# Nanobody mutations at the surface of an FkbM methyltransferase domain

The starting design is a 119-residue nanobody set against a helix and neighboring strand of a methyltransferase FkbM domain-containing protein from Alphaproteobacteria. All structures and changes in binding described here come from computation, not measurement.

Target sequence: MIIKALQKLKSFGFEPKNILDIGANKGKWTLEVRKKVFINSQYTLIEAIDYNELEKLTIKYNNITFKNLLLDEKEHIVTWYEKRNTGDSIFKENTGYFDDCKEINRKTTTLDLSFSNNEFFDLIKIDCQGAEISILKGGKSLIEKASIIILEVPFMGEYNKGAPNFYEHIEYMNNIGYRVYDIVELHRIKDILIQIDIIFIKKGHHFESKVDNLIKELGR

Starting nanobody: QVQLVESGGGLVQAGGSLRLSCAASGSISGIKAMGWYRQAPGKQRELVAAIASNGEILYADSVKGRFTISRDNAKNTVYLQMNSLKPGDTAVYYCNLIRFLGGTVQRYWGQGTQVTVSS

The two are predicted to dock like this:
Amino acid sequence: MIIKALQKLKSFGFEPKNILDIGANKGKWTLEVRKKVFINSQYTLIEAIDYNELEKLTIKYNNITFKNLLLDEKEHIVTWYEKRNTGDSIFKENTGYFDDCKEINRKTTTLDLSFSNNEFFDLIKIDCQGAEISILKGGKSLIEKASIIILEVPFMGEYNKGAPNFYEHIEYMNNIGYRVYDIVELHRIKDILIQIDIIFIKKGHHFESKVDNLIKELGR
Amino acid sequence: QVQLVESGGGLVQAGGSLRLSCAASGSISGIKAMGWYRQAPGKQRELVAAIASNGEILYADSVKGRFTISRDNAKNTVYLQMNSLKPGDTAVYYCNLIRFLGGTVQRYWGQGTQVTVSS
């Protein structure tokens, strides 16, 4: 679904020069999009876990780069849990039940502090297990320069205390000048829709008029 | 801050061999990988071979079995032995060095050396 949606946006003239993949994990999303849609774009991957797979990607592809950052709304110190036996981070496991975890203090940063004023990203994807709004709040300058944002948004998923719900994500994106364009992935557990991936487009972008024209043509 | 000097390019007939070298100098702490990319006219720069600081080696499929990368850690120098050369190997070959410093990738390039394989 995501690949076809991005190919449709490309047919409307979307040709991103710079793509930001936040919560990149091992880089699967970037590799698929690069191969099937935007082969010539520059890709910057951000991931809190220092995966060897990301190093290998930067060696293999000269248009892929990586930053090991823990993003938030502001700089502050957080407790980070590291698995003692393997050196792997248990961040993506996120269980807290393994007694072999090592606690370390780690400083967060913001998107706007991590890039110069001359840097911009035409397409931004954020998949950070509930930190999306906080990351966006730390990136106001970068977000103002973007055209398309992809978020993983909770639907009927588990709500952590104080975590934004579905309506809060939609409201925030509207308030910063973005509207929903498409739903491109559905995450179900036992037939219950837990989370969805949404493409947002910047309001007033040429994509809106292209979409409006297509809809008019279909109504004829 | 980091300087890369390539040597060993030139003209060779198909089936021949060349050996490229690349010496790194300057602020070279934190090296994660060194290797070779190539760029033919009108084409994008592509990986040829790389050797990571942990000894892991990566080759492009098009050169496996013909090219061998090696490293002299004492001299911070990488070598590319190119055997059974084909006209399709004609390109400018660039030395590449990757550092991770402060969680950020830093990528450095040499000036490039021309390899021309005649049929």

Numbering runs sequentially along each chain, without an antibody numbering scheme. The nanobody's CDR3 follows the target strand, where binder G103 and V105 pair backbone to backbone with target N68 and F66. Binder R107 hydrogen-bonds to the backbone of target T58 and Y61. On the helix, binder A33 and I98 rest against target I59, and binder E56 forms a salt bridge with target K56. The framework contributes too, with binder Y37 and W109 lying against target N62.

## K32R/V105T

The first candidate, K32R/V105T, gives a large predicted gain. In CDR1, K32 only grazed target E55, whereas the longer arginine forms salt bridges with both D50 and E55. In CDR3, threonine keeps valine's branched shape and backbone pairing while adding a hydrogen bond to the backbone of target F66. Binder R107 also extends its bonding to target N62 and I64. Either mutation could account for the gain, and both are carried forward.

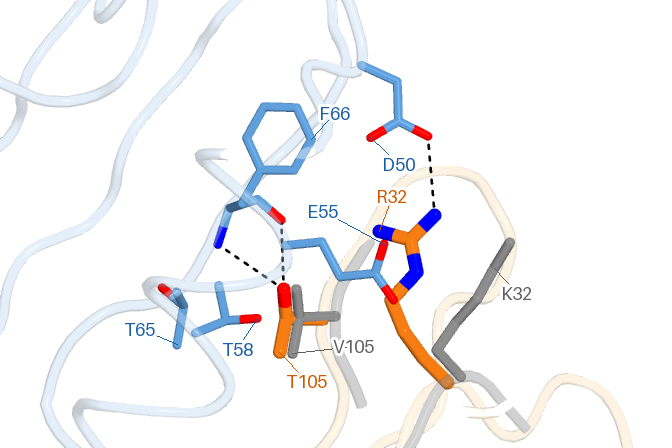
K32R and V105T near target D50, E55, T58 and F66, with old side chains gray, new ones orange and target residues blue. Each close-up shows one of several predicted models, with close polar atoms joined by dashes; a bond that most other predictions lack is treated as absent in the text.

## F100W/T105E

F100W/T105E ranks lower than the best design so far. The larger ring at CDR3 position 100 trades contact with target D50 for N68, and E105 adds a hydrogen bond to target T58. However, binder R107 loses its bonds to the backbone of target Y61, N62 and I64, which may outweigh that addition.

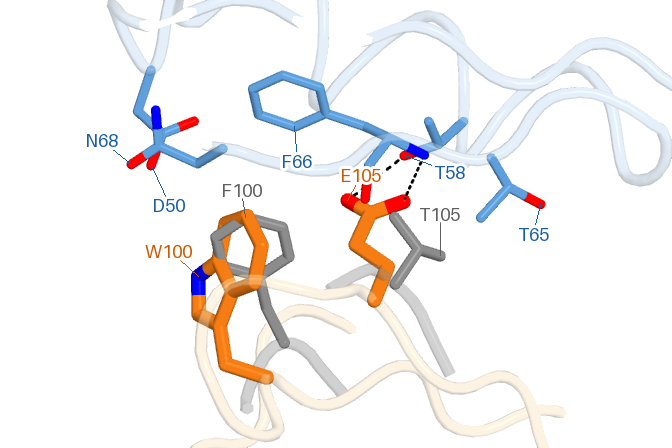
F100W and T105E beside target D50, T58, F66 and N68.

## L58H/T105R

A large predicted loss follows L58H/T105R. Binder L58, in CDR2, only brushed target K56 and I59, while T105 sat against the strand. Arginine may be too long for that spot, but the candidate has no reliable pose in which to check.

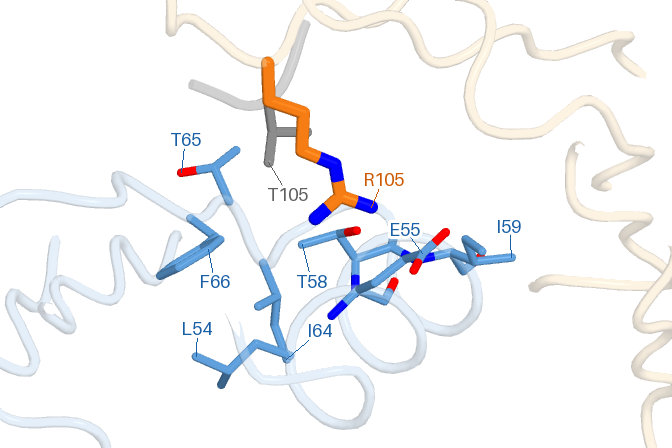
T105R overlaid on the earlier design's pose, near target T58, T65 and F66.

## I31L/F100L

I31L/F100L is computed to be favorable, and both mutations are kept. CDR1 position 31 makes no lasting target contact with either side chain. L100 touches target D50 and F66 more lightly than phenylalanine did, and binder T104 gains a hydrogen bond to target K67. A smaller side chain may let CDR3 settle differently, though the contacts do not clearly explain the gain.

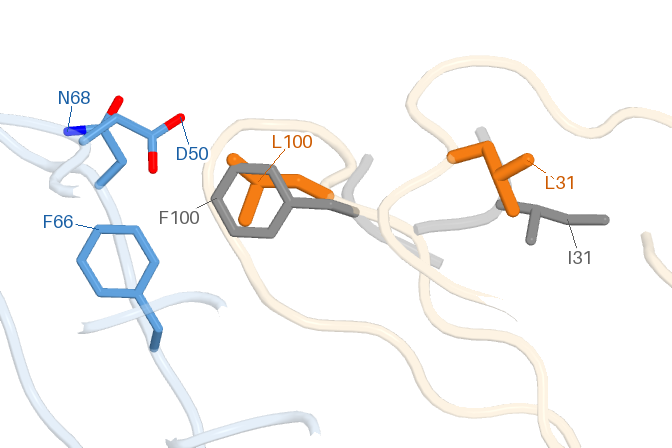
I31L and F100L, with target D50, F66 and N68.

## L100D/R107Y

With L100D/R107Y, the candidate ranks far lower and cannot be placed with confidence. Aspartate would bring a negative charge near target D50. Tyrosine lacks arginine's array of hydrogen-bond donors, which engaged the backbone of target T58, Y61 and I64. Either change could be costly.

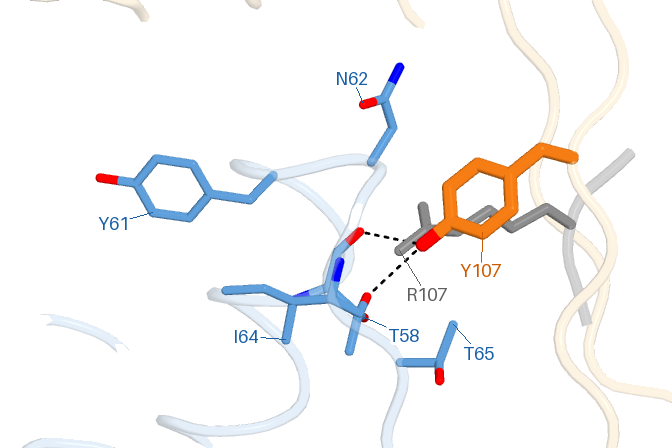
R107Y near target T58, Y61, N62 and I64.

## A33G/I57L/I98V

A33G/I57L/I98V brings a predicted gain and becomes the best design so far. Shortening binder residues 33 and 98 lightens their contact with target I59, while CDR2 position 57 still has no stable contact. Binder Y37 gains hydrogen bonds to the backbone of target K60 and N62, and binder S53 gains one to target E55. Removing bulk may let the helix seat better, although no mutation is tested alone.

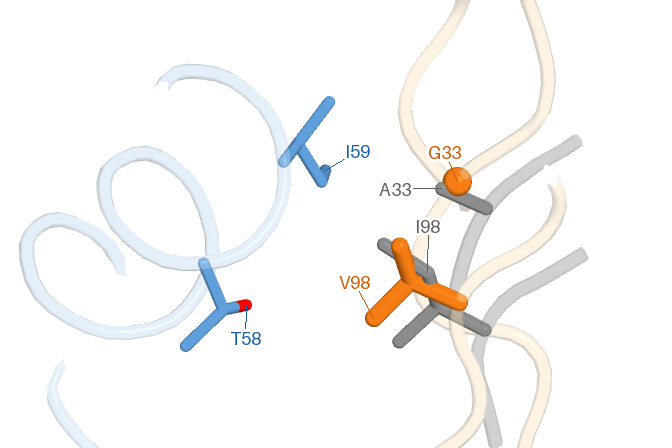
A33G and I98V beside target T58 and I59.

## S53Y/T105Y

The pair S53Y/T105Y is computed to be unfavorable. Y53, in CDR2, gives up serine's hydrogen bond to target E55. Y105 reaches E55 instead, but loses the backbone pairing with target F66, and binder R32 loses its salt bridge to target D50. The new contact appears to be poor compensation.

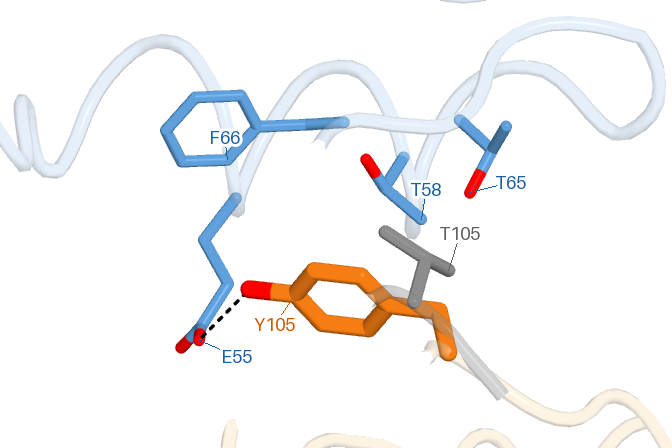
T105Y among target E55, T58, T65 and F66.

## G33S/T104R/R107D

G33S/T104R/R107D produces a large predicted loss, with no dependable pose. Serine adds bulk near target I59, and R104 puts a positive charge where threonine bonded to target K67. D107 cannot donate hydrogen bonds to backbone carbonyls as arginine can. Their separate effects are unknown.

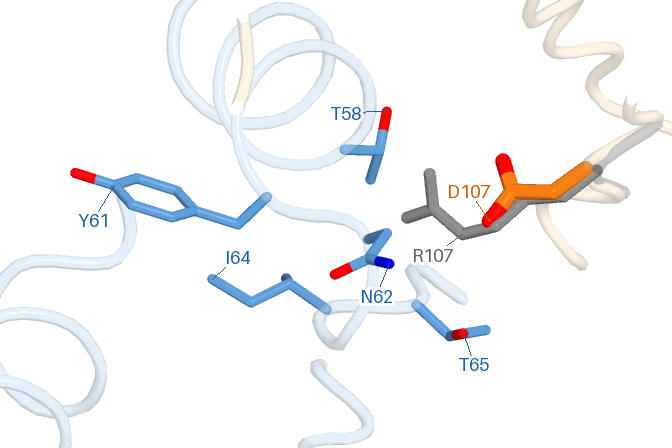
R107D superimposed on the earlier design's pose, near target T58, Y61, N62 and I64.

## G33F/S53L/N54S

The candidate G33F/S53L/N54S ranks far below the best design so far. It introduces a large ring near target I59 and replaces the CDR2 side chains that hydrogen-bonded to target E55 and N52. Crowding and lost polar contacts are plausible causes, but the pose is too uncertain to tell.

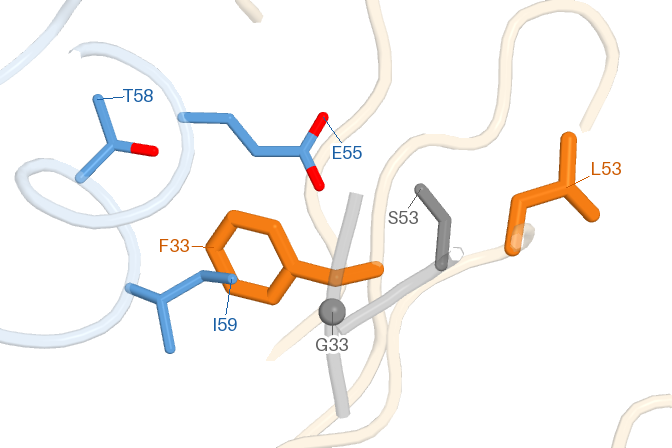
G33F and S53L near target E55, T58 and I59.

## G33N/G103L/T105H

G33N/G103L/T105H is computed to be strongly unfavorable. The nanobody shifts, and N33 bonds to target E55 while binder R32 loses its salt bridge there. L103 contacts target L69 instead of pairing with N68, and H105 merely skims target F66. Losing this backbone pairing along the strand probably contributes to the decline.

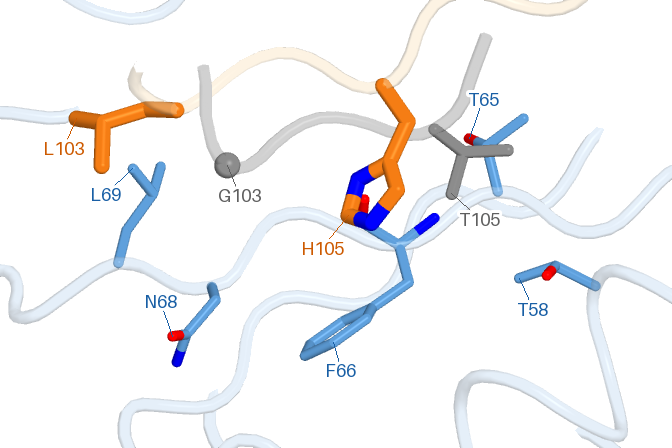
G103L and T105H along target T65, F66, N68 and L69.

## G33N/L58V

For G33N/L58V, the result is a predicted loss. N33 again bonds to target E55 and presses on I59, while the shorter V58 nearly loses contact with I59. Binder R32 gives up its E55 salt bridge, and binder Y37 its bonds to target K60 and N62. Both N33 candidates lose that salt bridge, suggesting that asparagine competes with R32.

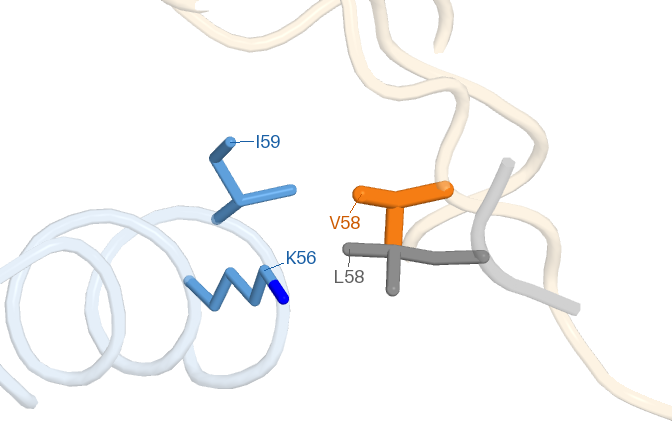
L58V beside target K56 and I59.

## L58V/G103E/T105K

L58V/G103E/T105K ranks much lower and yields no trustworthy pose. Besides shortening the side chain against target I59, it puts long, charged residues at the positions paired with target N68 and F66. These may disturb the fit of CDR3 along the strand.

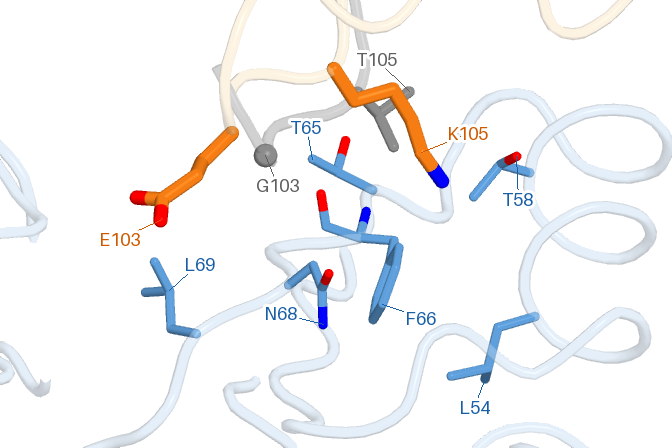
G103E and T105K laid onto the earlier design's pose, near target T58, F66 and N68.

## L58F/T105D

Predicted binding falls with L58F/T105D. F58 spreads across target K56, I59 and K60, and D105 keeps the strand pairing while bonding to target T58. Yet binder R32 loses its salt bridge to target E55, and binder N54 its bond to target N52. The local additions apparently do not offset these losses elsewhere.

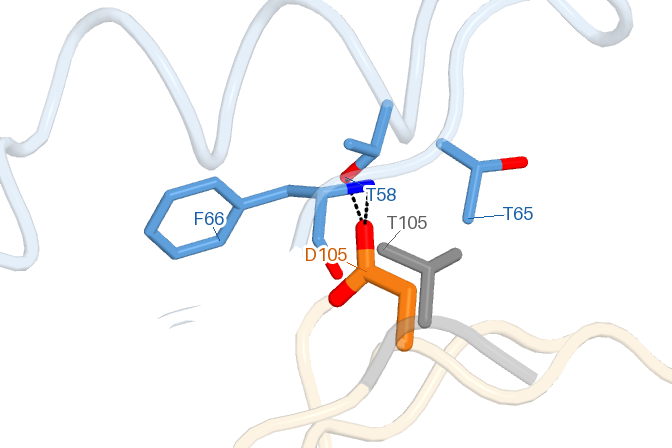
T105D next to target T58, T65 and F66.

## G33V/S53G/L100N

A large predicted loss accompanies G33V/S53G/L100N. Valine adds bulk near target I59, glycine removes the hydroxyl that bonded to target E55, and asparagine replaces a hydrophobic partner of target F66. With the pose unresolved, these explanations remain tentative.

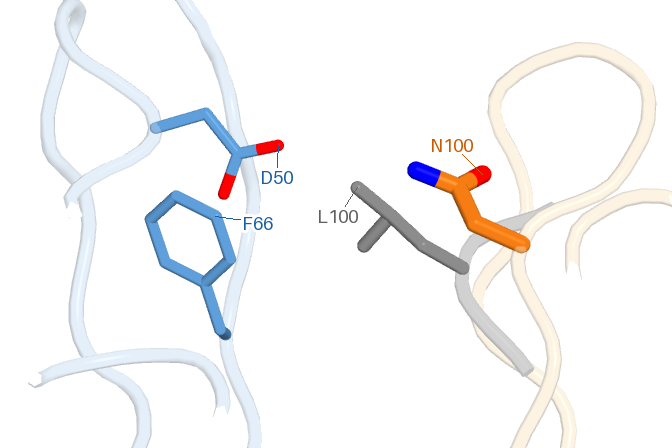
L100N overlaid on the earlier design's pose, near target D50 and F66.

## L100I/R107Y

L100I/R107Y is computed to be highly unfavorable, leaving no credible pose. Isoleucine is a conservative replacement beside target F66, so suspicion falls on the loss of R107 and its backbone hydrogen bonds. Every candidate lacking that arginine ranks far lower, though each carries other mutations.

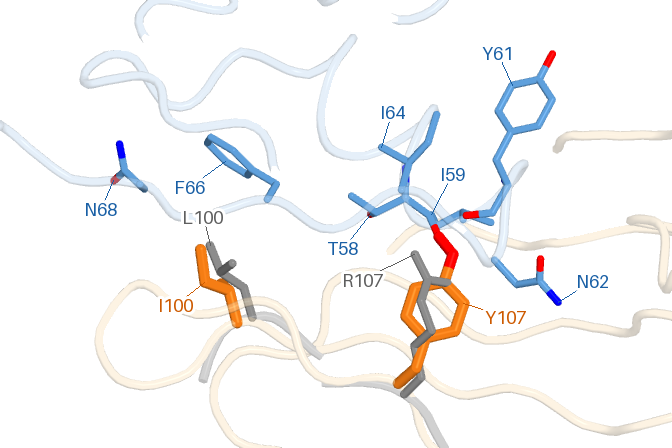
L100I and R107Y near target T58, Y61, N62, I64 and F66.

## The final design and what the target favors

The best design overall carries I31L/K32R/A33G/I57L/I98V/F100L/V105T. It ranks far higher than the start, and its interface is predicted with confidence.

Final nanobody: QVQLVESGGGLVQAGGSLRLSCAASGSISGLRGMGWYRQAPGKQRELVAAIASNGELLYADSVKGRFTISRDNAKNTVYLQMNSLKPGDTAVYYCNLVRLLGGTTQRYWGQGTQVTVSS

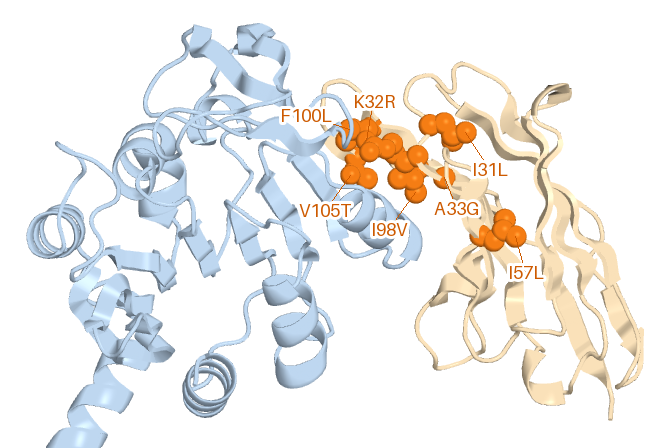
The final complex, with the target pale blue, the binder pale orange and side chains that differ from the start as orange spheres.

Along the target helix, the predictions favor arginine at binder position 32 to bridge target D50 and E55. Small polar S53 and N54 bond to target E55 and N52, and acidic E56 meets target K56. Around target I59, the preferred combination is binder G33, V98 and L58.

Along the strand, they favor binder L100 against target F66, T104 beside target K67, and G103 and T105 paired with the backbone of target N68 and F66. Where helix gives way to strand, binder R107 and framework Y37 supply hydrogen bonds to the target backbone.

The predictions argue against adding bulk at binder position 33, putting large or charged residues at 103 or 105, and replacing R107. Because mutations always came in groups, these preferences are inferences. Repeatedly, candidates that gain a local contact at the expense of the R32 salt bridges or the backbone hydrogen bonds rank lower.